The binder covers a stretch of human interleukin-19 where two helices meet a short connecting loop. Exposed valine, leucine and proline side chains offer nonpolar surface, while lysines, an arginine and the loop's backbone offer polar partners.

The target sequence is LRRCLISTDMHHIEESFQEIKRAIQAKDTFPNVTILSTLETLQIIKPLDVCCVTKNLLAFYVDRVFKDHQEPNPKILRKISSIANSFLYMQKTLRQCQEQRQCHCRQEATNATRVIHDNYDQLEVHAAAIKSLGELDVFLAWINKNHEVMFSA

The starting design, a three-helix minibinder of 69 residues, is SREERADQTLLLVFQLLHRLRREIRAGASEEVRRRIQAAVRAAFAEFRRLTGGKDIDEEQFLRYYLENP

Modelled complex:
Amino acid sequence: LRRCLISTDMHHIEESFQEIKRAIQAKDTFPNVTILSTLETLQIIKPLDVCCVTKNLLAFYVDRVFKDHQEPNPKILRKISSIANSFLYMQKTLRQCQEQRQCHCRQEATNATRVIHDNYDQLEVHAAAIKSLGELDVFLAWINKNHEVMFSA
Amino acid sequence: SREERADQTLLLVFQLLHRLRREIRAGASEEVRRRIQAAVRAAFAEFRRLTGGKDIDEEQFLRYYLENP
């Protein structure tokens, strides 16, 4: 079916991020770069583009960001771990939605994801990870803006 | 305090996970990897005991960090 009910996980991420947002973003030593920059300009034409971008964003955080950070403050670390848990649940939810169809990445969506990885690779890995965590507001804004497209197919 | 101990135990879990990643990249033997993995599991079990298992799914956490470190 078409139900991709990630709203509970999204809400949890929003709450947890708000608790640590200021501390995480204060650690950003590269303010002239936005790792998720292409999300701010990406135009979504089809539901499968939203599917593809969402899958790739979740994979970016799961495969790289949550493994690369070295946050020393245990209270912040606990919230990051809770957020990672929600990302893993969202991956399960999205995978179940995709049982009936495959996400096909059009070139624009693939390029947007590649630029994100390129931006990440330009920075020292631990700094890149903390910066990417600080950009969760960009991630959340994008998902919230585009979630209706995911359900329209 | 109990919360302070839980916080420190989680920090230990991640210090061990960072060591596991370094050792794998350095080509460590299976035995070294298993010892670190066992230490991670023991530390997380203590974290779970101190927190009552809230907020972090132990099975999901350990699978995520230990199977694809």

The binder's first helix runs along the target loop, His69 to Pro72, and on to Arg78. Its third helix lies over target Val62, Lys67, Asn85 and Leu88. Every structure and outcome here is computed by prediction and scoring, and none is measured. Each round alters the incumbent, the best design so far, and only changes that prove superior are carried forward.

## Round 1: Y64L

Binder Tyr64, in the third helix, rests against target Val62, Phe66, Lys67 and Leu88 and hydrogen-bonds to the Val62 backbone. With leucine in its place, the score is about level, and the incumbent stays. Leu64 still touches Val62 and Lys67, suggesting that a smaller nonpolar group can do this job without a ring or hydroxyl.

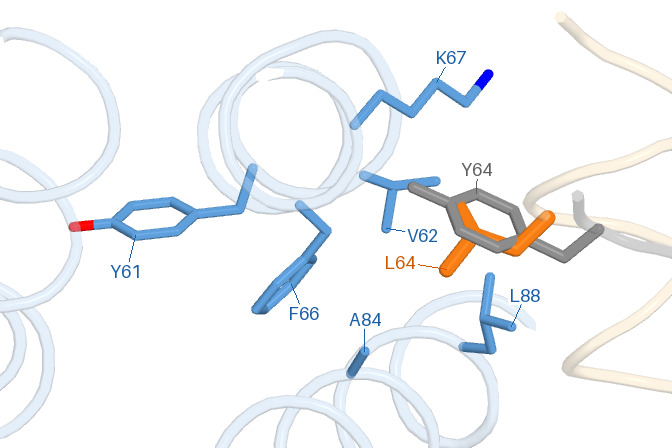
Y64L beside target Val62, Phe66, Lys67 and Leu88, with the old side chain gray, the new one orange and target residues blue. These views use one predicted model apiece and draw its polar contacts as dashes; the text goes by what most predictions agree on, which may be fewer bonds.

## Round 2: F47Q, Q60I, Y64D, P69D

Besides Tyr64, this round replaces binder Gln60, which hydrogen-bonds to target Asn85 and touches Leu88 and Tyr89. Binder Phe47 and Pro69 only graze target Arg78 and Lys67, respectively. The combination is far inferior by the score. Asp69 forms a salt bridge with Lys67, but Ile60 loses the Asn85 bonds and Asp64 puts a charge against Leu88. Either could be costly, though neither is tested alone.

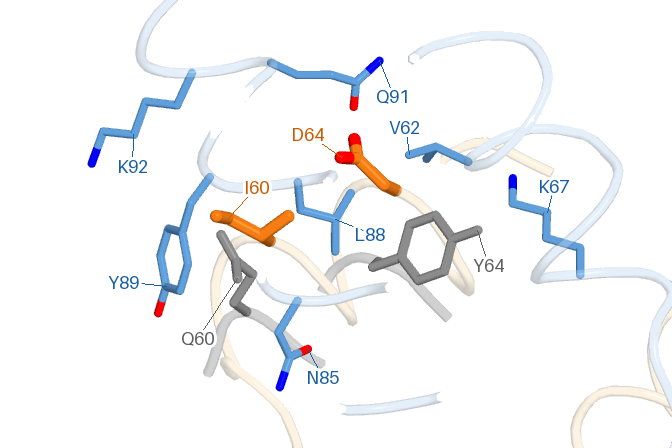
Y64D and Q60I with target Val62, Lys67, Asn85, Leu88 and Tyr89.

## Round 3: F14I

In the first helix, isoleucine replaces Phe14, whose ring lies against target His69 and Leu77. By the score, the variant is far inferior. Ile14 reaches only Leu77, and binder Leu10 and Leu11 lose contacts too. A side chain branching so near the backbone may disturb how this helix sits.

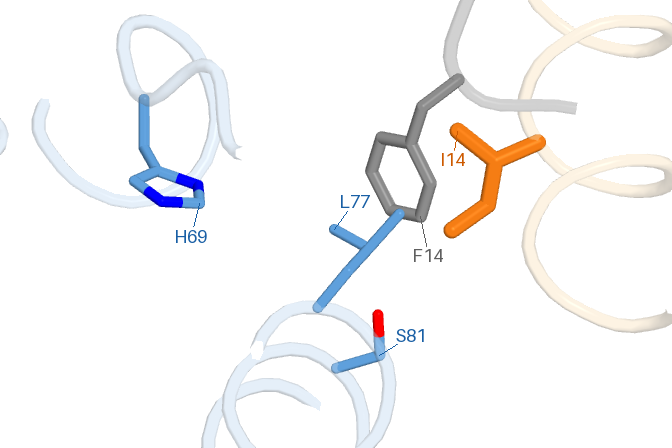
F14I near target His69, Leu77 and Ser81.

## Round 4: F47Q, Q60F, F61H, N68Q

Binder Gln60 bonds to target Asn85, and binder Asn68 bonds through its backbone to target Lys67. Binder Phe47 and Phe61 brush target Arg78 and Ser81. Replacing all four gives a far inferior score. Gln68 preserves the backbone bond, while Phe60 trades the Asn85 bonds for contact with target Val62 and Leu88. Losing Gln60 is a plausible cause, but this round also shares F47Q with round 2.

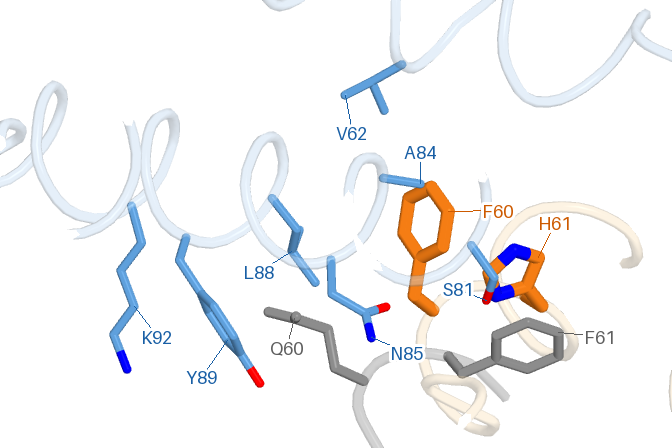
Q60F and F61H among target Val62, Ser81, Asn85 and Leu88.

## Round 5: F14S

Serine now replaces the binder's Phe14 ring beside target His69 and Leu77. The design is slightly superior by the score and becomes the incumbent. Ser14 touches Leu77, and binder His18 gains a hydrogen bond to the His69 backbone. Isoleucine also gives up His69, so the difference between them may lie in how easily serine fits.

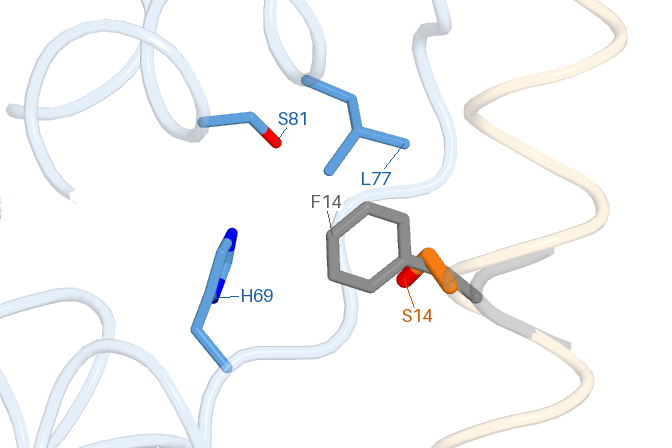
F14S near target His69, Leu77 and Ser81.

## Round 6: Q37E

Gln37, in the binder's second helix, has no lasting contact with the target. Changing it to glutamate leaves the score essentially unchanged. Glu37 also finds no partner, which probably explains why the added charge matters little.

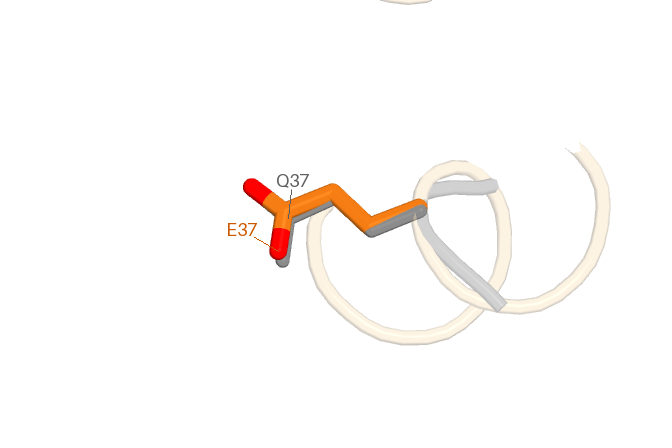
Q37E, with no target residue close enough to draw.

## Round 7: R21N, D57Y, N68Q, P69R

Binder Arg21 pairs with target Asp68 and bonds to the Lys67 backbone, while binder Asp57 bonds to target Asn85 and Tyr89. The binder's tail residues, Asn68 and Pro69, also meet Lys67. Together these changes prove far inferior by the score. Asn21 scarcely reaches Lys67, Gln68 loses its hold, and Arg69 brings a like charge close to that lysine. The lost salt bridge and new repulsion may both contribute.

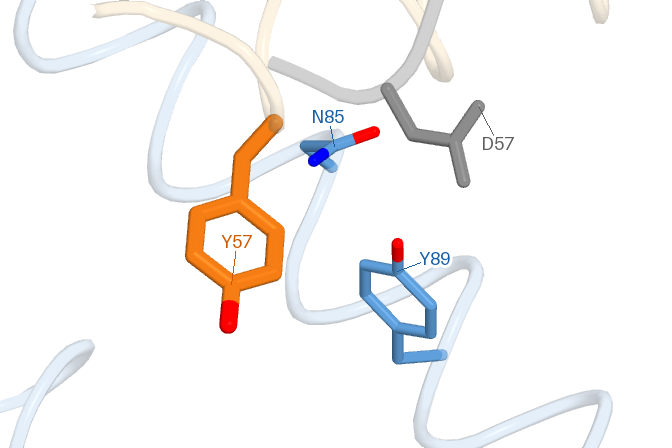
D57Y beside target Asn85 and Tyr89.

## Round 8: E3D, E31A, Y64D, Y65F

In the incumbent, Glu3 pairs with target Arg78, Glu31 has no steady partner, and Tyr65 leans on target Lys67. Binder Tyr64 covers target Val62 and Leu88 and bonds to Asp63 and Lys67. The variant scores as far inferior. Asp3 keeps the salt bridge and Phe65 extends its packing, but Asp64 lies near the negative Asp63. Repulsion and the cost of burying a carboxylate are reasonable, unproven explanations.

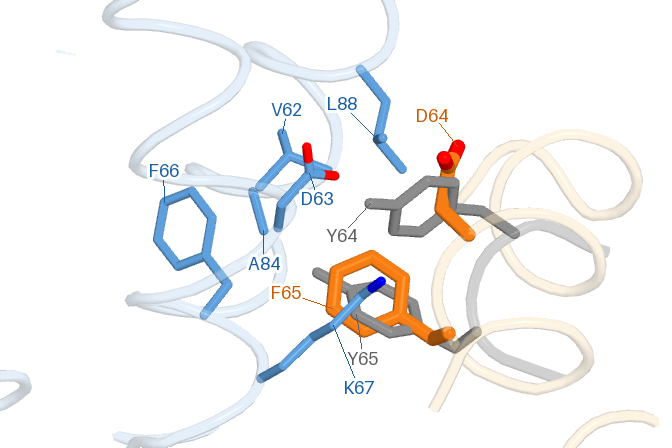
Y64D and Y65F with target Val62, Asp63, Phe66, Lys67 and Leu88.

## Round 9: D57E

Binder Asp57, which bonds to target Tyr89 and through its backbone to Asn85, is lengthened to glutamate. The score hardly moves. Glu57 retains only packing against Tyr89, so these hydrogen bonds appear dispensable or offset by gains elsewhere.

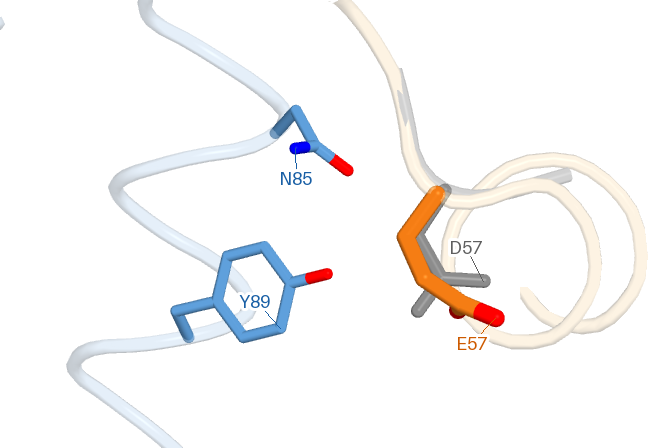
D57E beside target Asn85 and Tyr89.

## Round 10: L10M

Methionine replaces binder Leu10, which sits in the first helix against target Leu77 and Arg78. The result is inferior by the score. Met10 keeps Leu77 but exchanges Arg78 for target Ser81. The compact leucine may fit this spot better than a longer, more flexible chain.

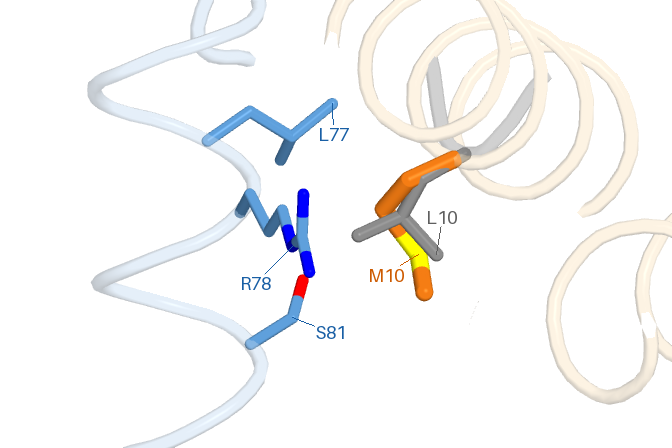
L10M against target Leu77, Arg78 and Ser81.

## Round 11: S14Q, R33V, Y64H, Y65F

Binder Ser14 touches only target Leu77, and binder Arg33 makes no steady contact. Both tyrosines meet target Lys67, with Tyr64 also reaching Val62, Asp63 and Leu88. Slightly superior by the score, this combination becomes the incumbent.

Gln14 extends to target Gln70 and Glu71, hydrogen-bonding to the Glu71 backbone. His64 preserves the tyrosine's packing and bonds to the Val62 backbone, while Phe65 adds target Phe66 and Ala84. No single change can claim the gain.

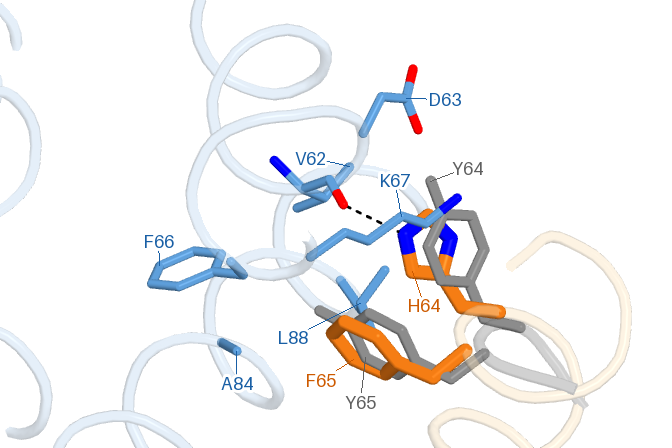
Y64H and Y65F among target Val62, Phe66, Lys67, Ala84 and Leu88.

## Round 12: H18Y

Binder His18 touches target Asp68 and hydrogen-bonds to Gln70 and the His69 backbone. Tyrosine here scores on a par with the incumbent, so histidine stays. Tyr18 merely rests against Gln70. New contacts between the third helix and target Tyr89 may compensate for the missing bonds.

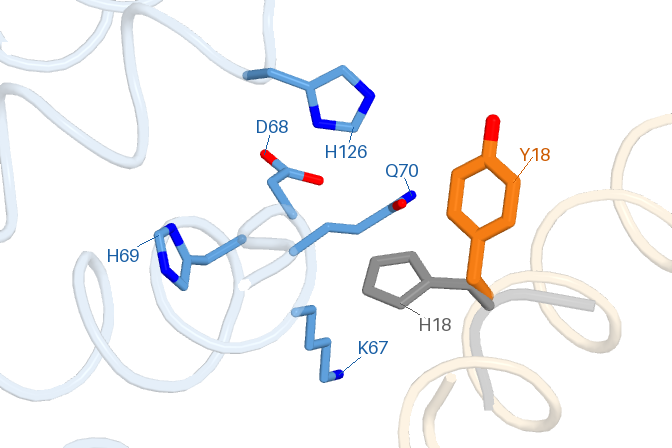
H18Y near target Lys67, Asp68, His69 and Gln70.

## Round 13: P69W

The binder's terminal Pro69, in glancing contact with target Lys67, becomes tryptophan. By the score this design is inferior. Trp69 also just grazes Lys67, and binder Arg21 stops packing there. The large ring seems to gain nothing, but the contacts do not clearly explain the decline.

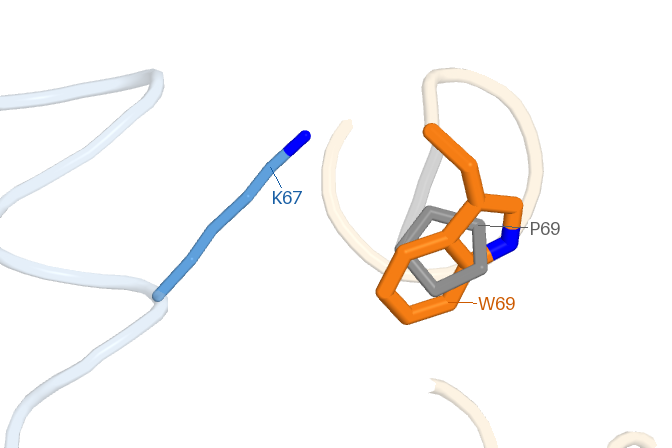
P69W beside target Lys67.

## Round 14: D7Y, D55L, I56Y, D57T

Binder Asp7 forms salt bridges with target Lys75 and Arg78, and binder Asp55 also pairs with Arg78. Binder Ile56 and Asp57 meet target Asn85, with Ile56 also touching Ser81. The altered design is far inferior by the score. It cannot be placed on the target with confidence, so its contacts cannot be interpreted. Removing acids that face a basic patch is a likely contributor.

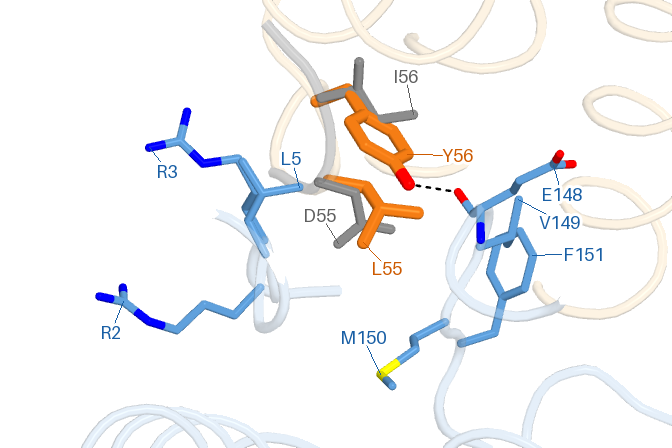
D55L and I56Y, with the old binder laid onto the new pose, near target Arg2, Arg3, Leu5 and Glu148 to Phe151.

## Round 15: I56L

Binder Ile56, lying against target Ser81 and Asn85, now changes alone, to leucine. The two designs are comparable by the score, and isoleucine stays. Leu56 makes no steady contact, but binder Phe61 settles against target Ser81 and Ala84, perhaps making up the difference.

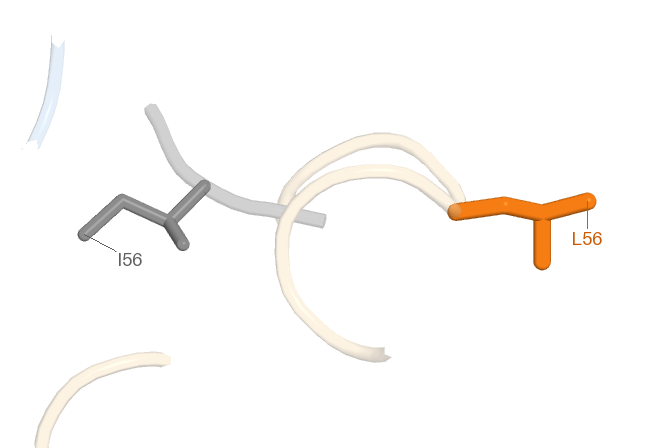
I56L, with the old binder laid onto the new pose and no target residue close enough to draw.

## Round 16: F65M

Methionine replaces binder Phe65, which contacts target Phe66, Lys67 and Ala84. The change is superior by the score and is carried forward. Met65 itself touches only Lys67, but binder Phe61 now reaches Phe66, and binder Glu58 and Gln60 gain packing against target Arg78 and Asn85. The flexible side chain may let the third helix seat better.

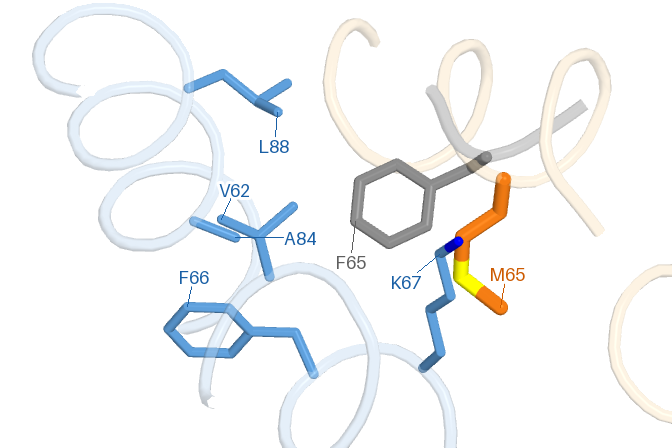
F65M among target Val62, Phe66, Lys67, Ala84 and Leu88.

## Round 17: E31A

Glu31, in the binder's second helix and without a steady target partner, is trimmed to alanine. There is no appreciable difference in score, and the incumbent stands. Ala31 likewise stays clear of the target, suggesting that this change plays little part in the result of round 8.

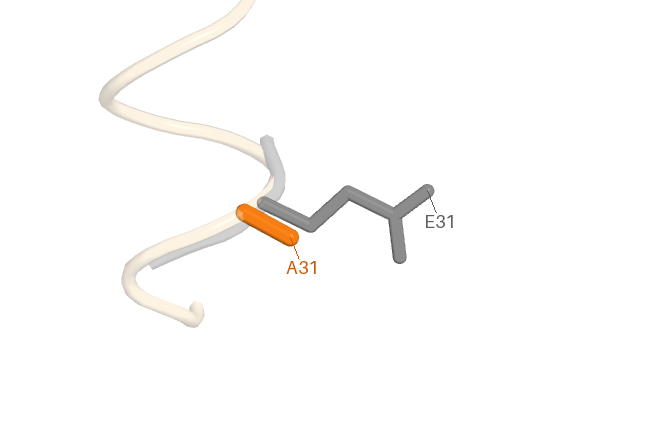
E31A, with no target residue close enough to draw.

## Round 18: Q14H

Histidine replaces binder Gln14, which touches target Gln70, Glu71 and Leu77 and bonds to the Glu71 backbone. The score marks the variant as inferior. His14 keeps Leu77 and bonds to target Ser81 but abandons the loop. Serine does tolerably without the loop bond, so the ring's shape may matter as well as the lost contact.

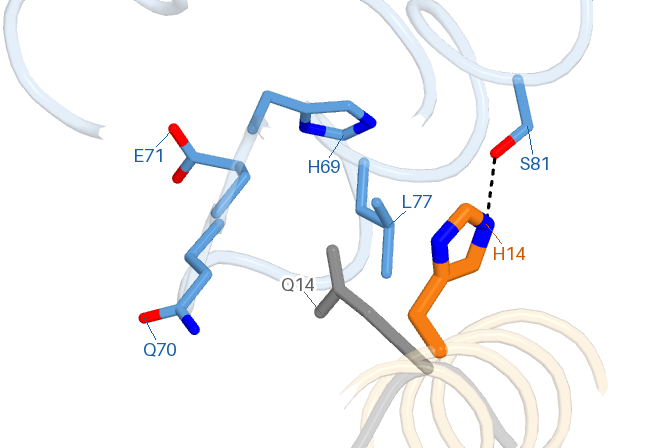
Q14H near target Gln70, Glu71, Leu77 and Ser81.

## The final design

The best design is the incumbent from round 16: SREERADQTLLLVQQLLHRLRREIRAGASEEVVRRIQAAVRAAFAEFRRLTGGKDIDEEQFLRHMLENP

It differs from the start by F14Q, R33V, Y64H and Y65M. It is far superior to the start by the score, and its interface is predicted with confidence.

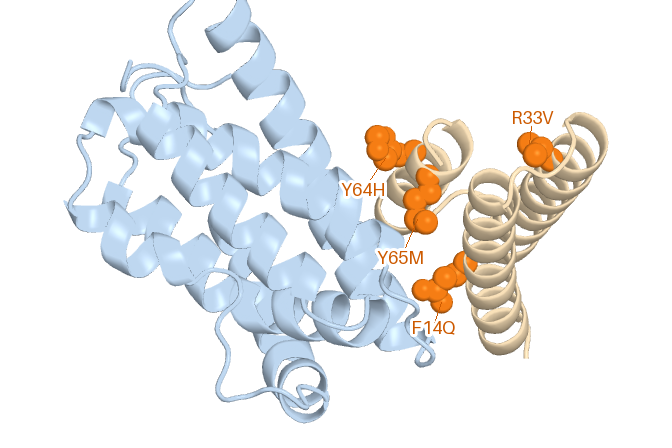
The final complex, with the target pale blue, the binder pale orange and side chains that differ from the start as orange spheres.

Along the first helix, the predictions favor a binder that matches each part of the surface. Acids at binder positions 3 and 7, joined by Asp55, face target Lys75 and Arg78. Leucines at 10 and 11 cover target Leu77, Pro72 and Pro74, and binder Arg21 pairs with target Asp68. Position 14 suits serine or a glutamine that reaches the loop backbone, while position 18 accepts histidine or tyrosine. The case for the charged residues rests on contacts and combined changes.

Along the third helix, the favored design keeps Gln60 beside target Asn85 and lays Phe61 across target Val62, Phe66, Ala84 and Leu88. Binder position 64 accepts several uncharged side chains, and methionine is preferred to phenylalanine at 65.

For predicted binding, the changes to avoid are isoleucine or histidine at 14, methionine at 10 and tryptophan at 69. Aspartate at 64, a hydrophobic replacement for Gln60, and loss of the charge pairs are also suspect, although each is tested only in combination.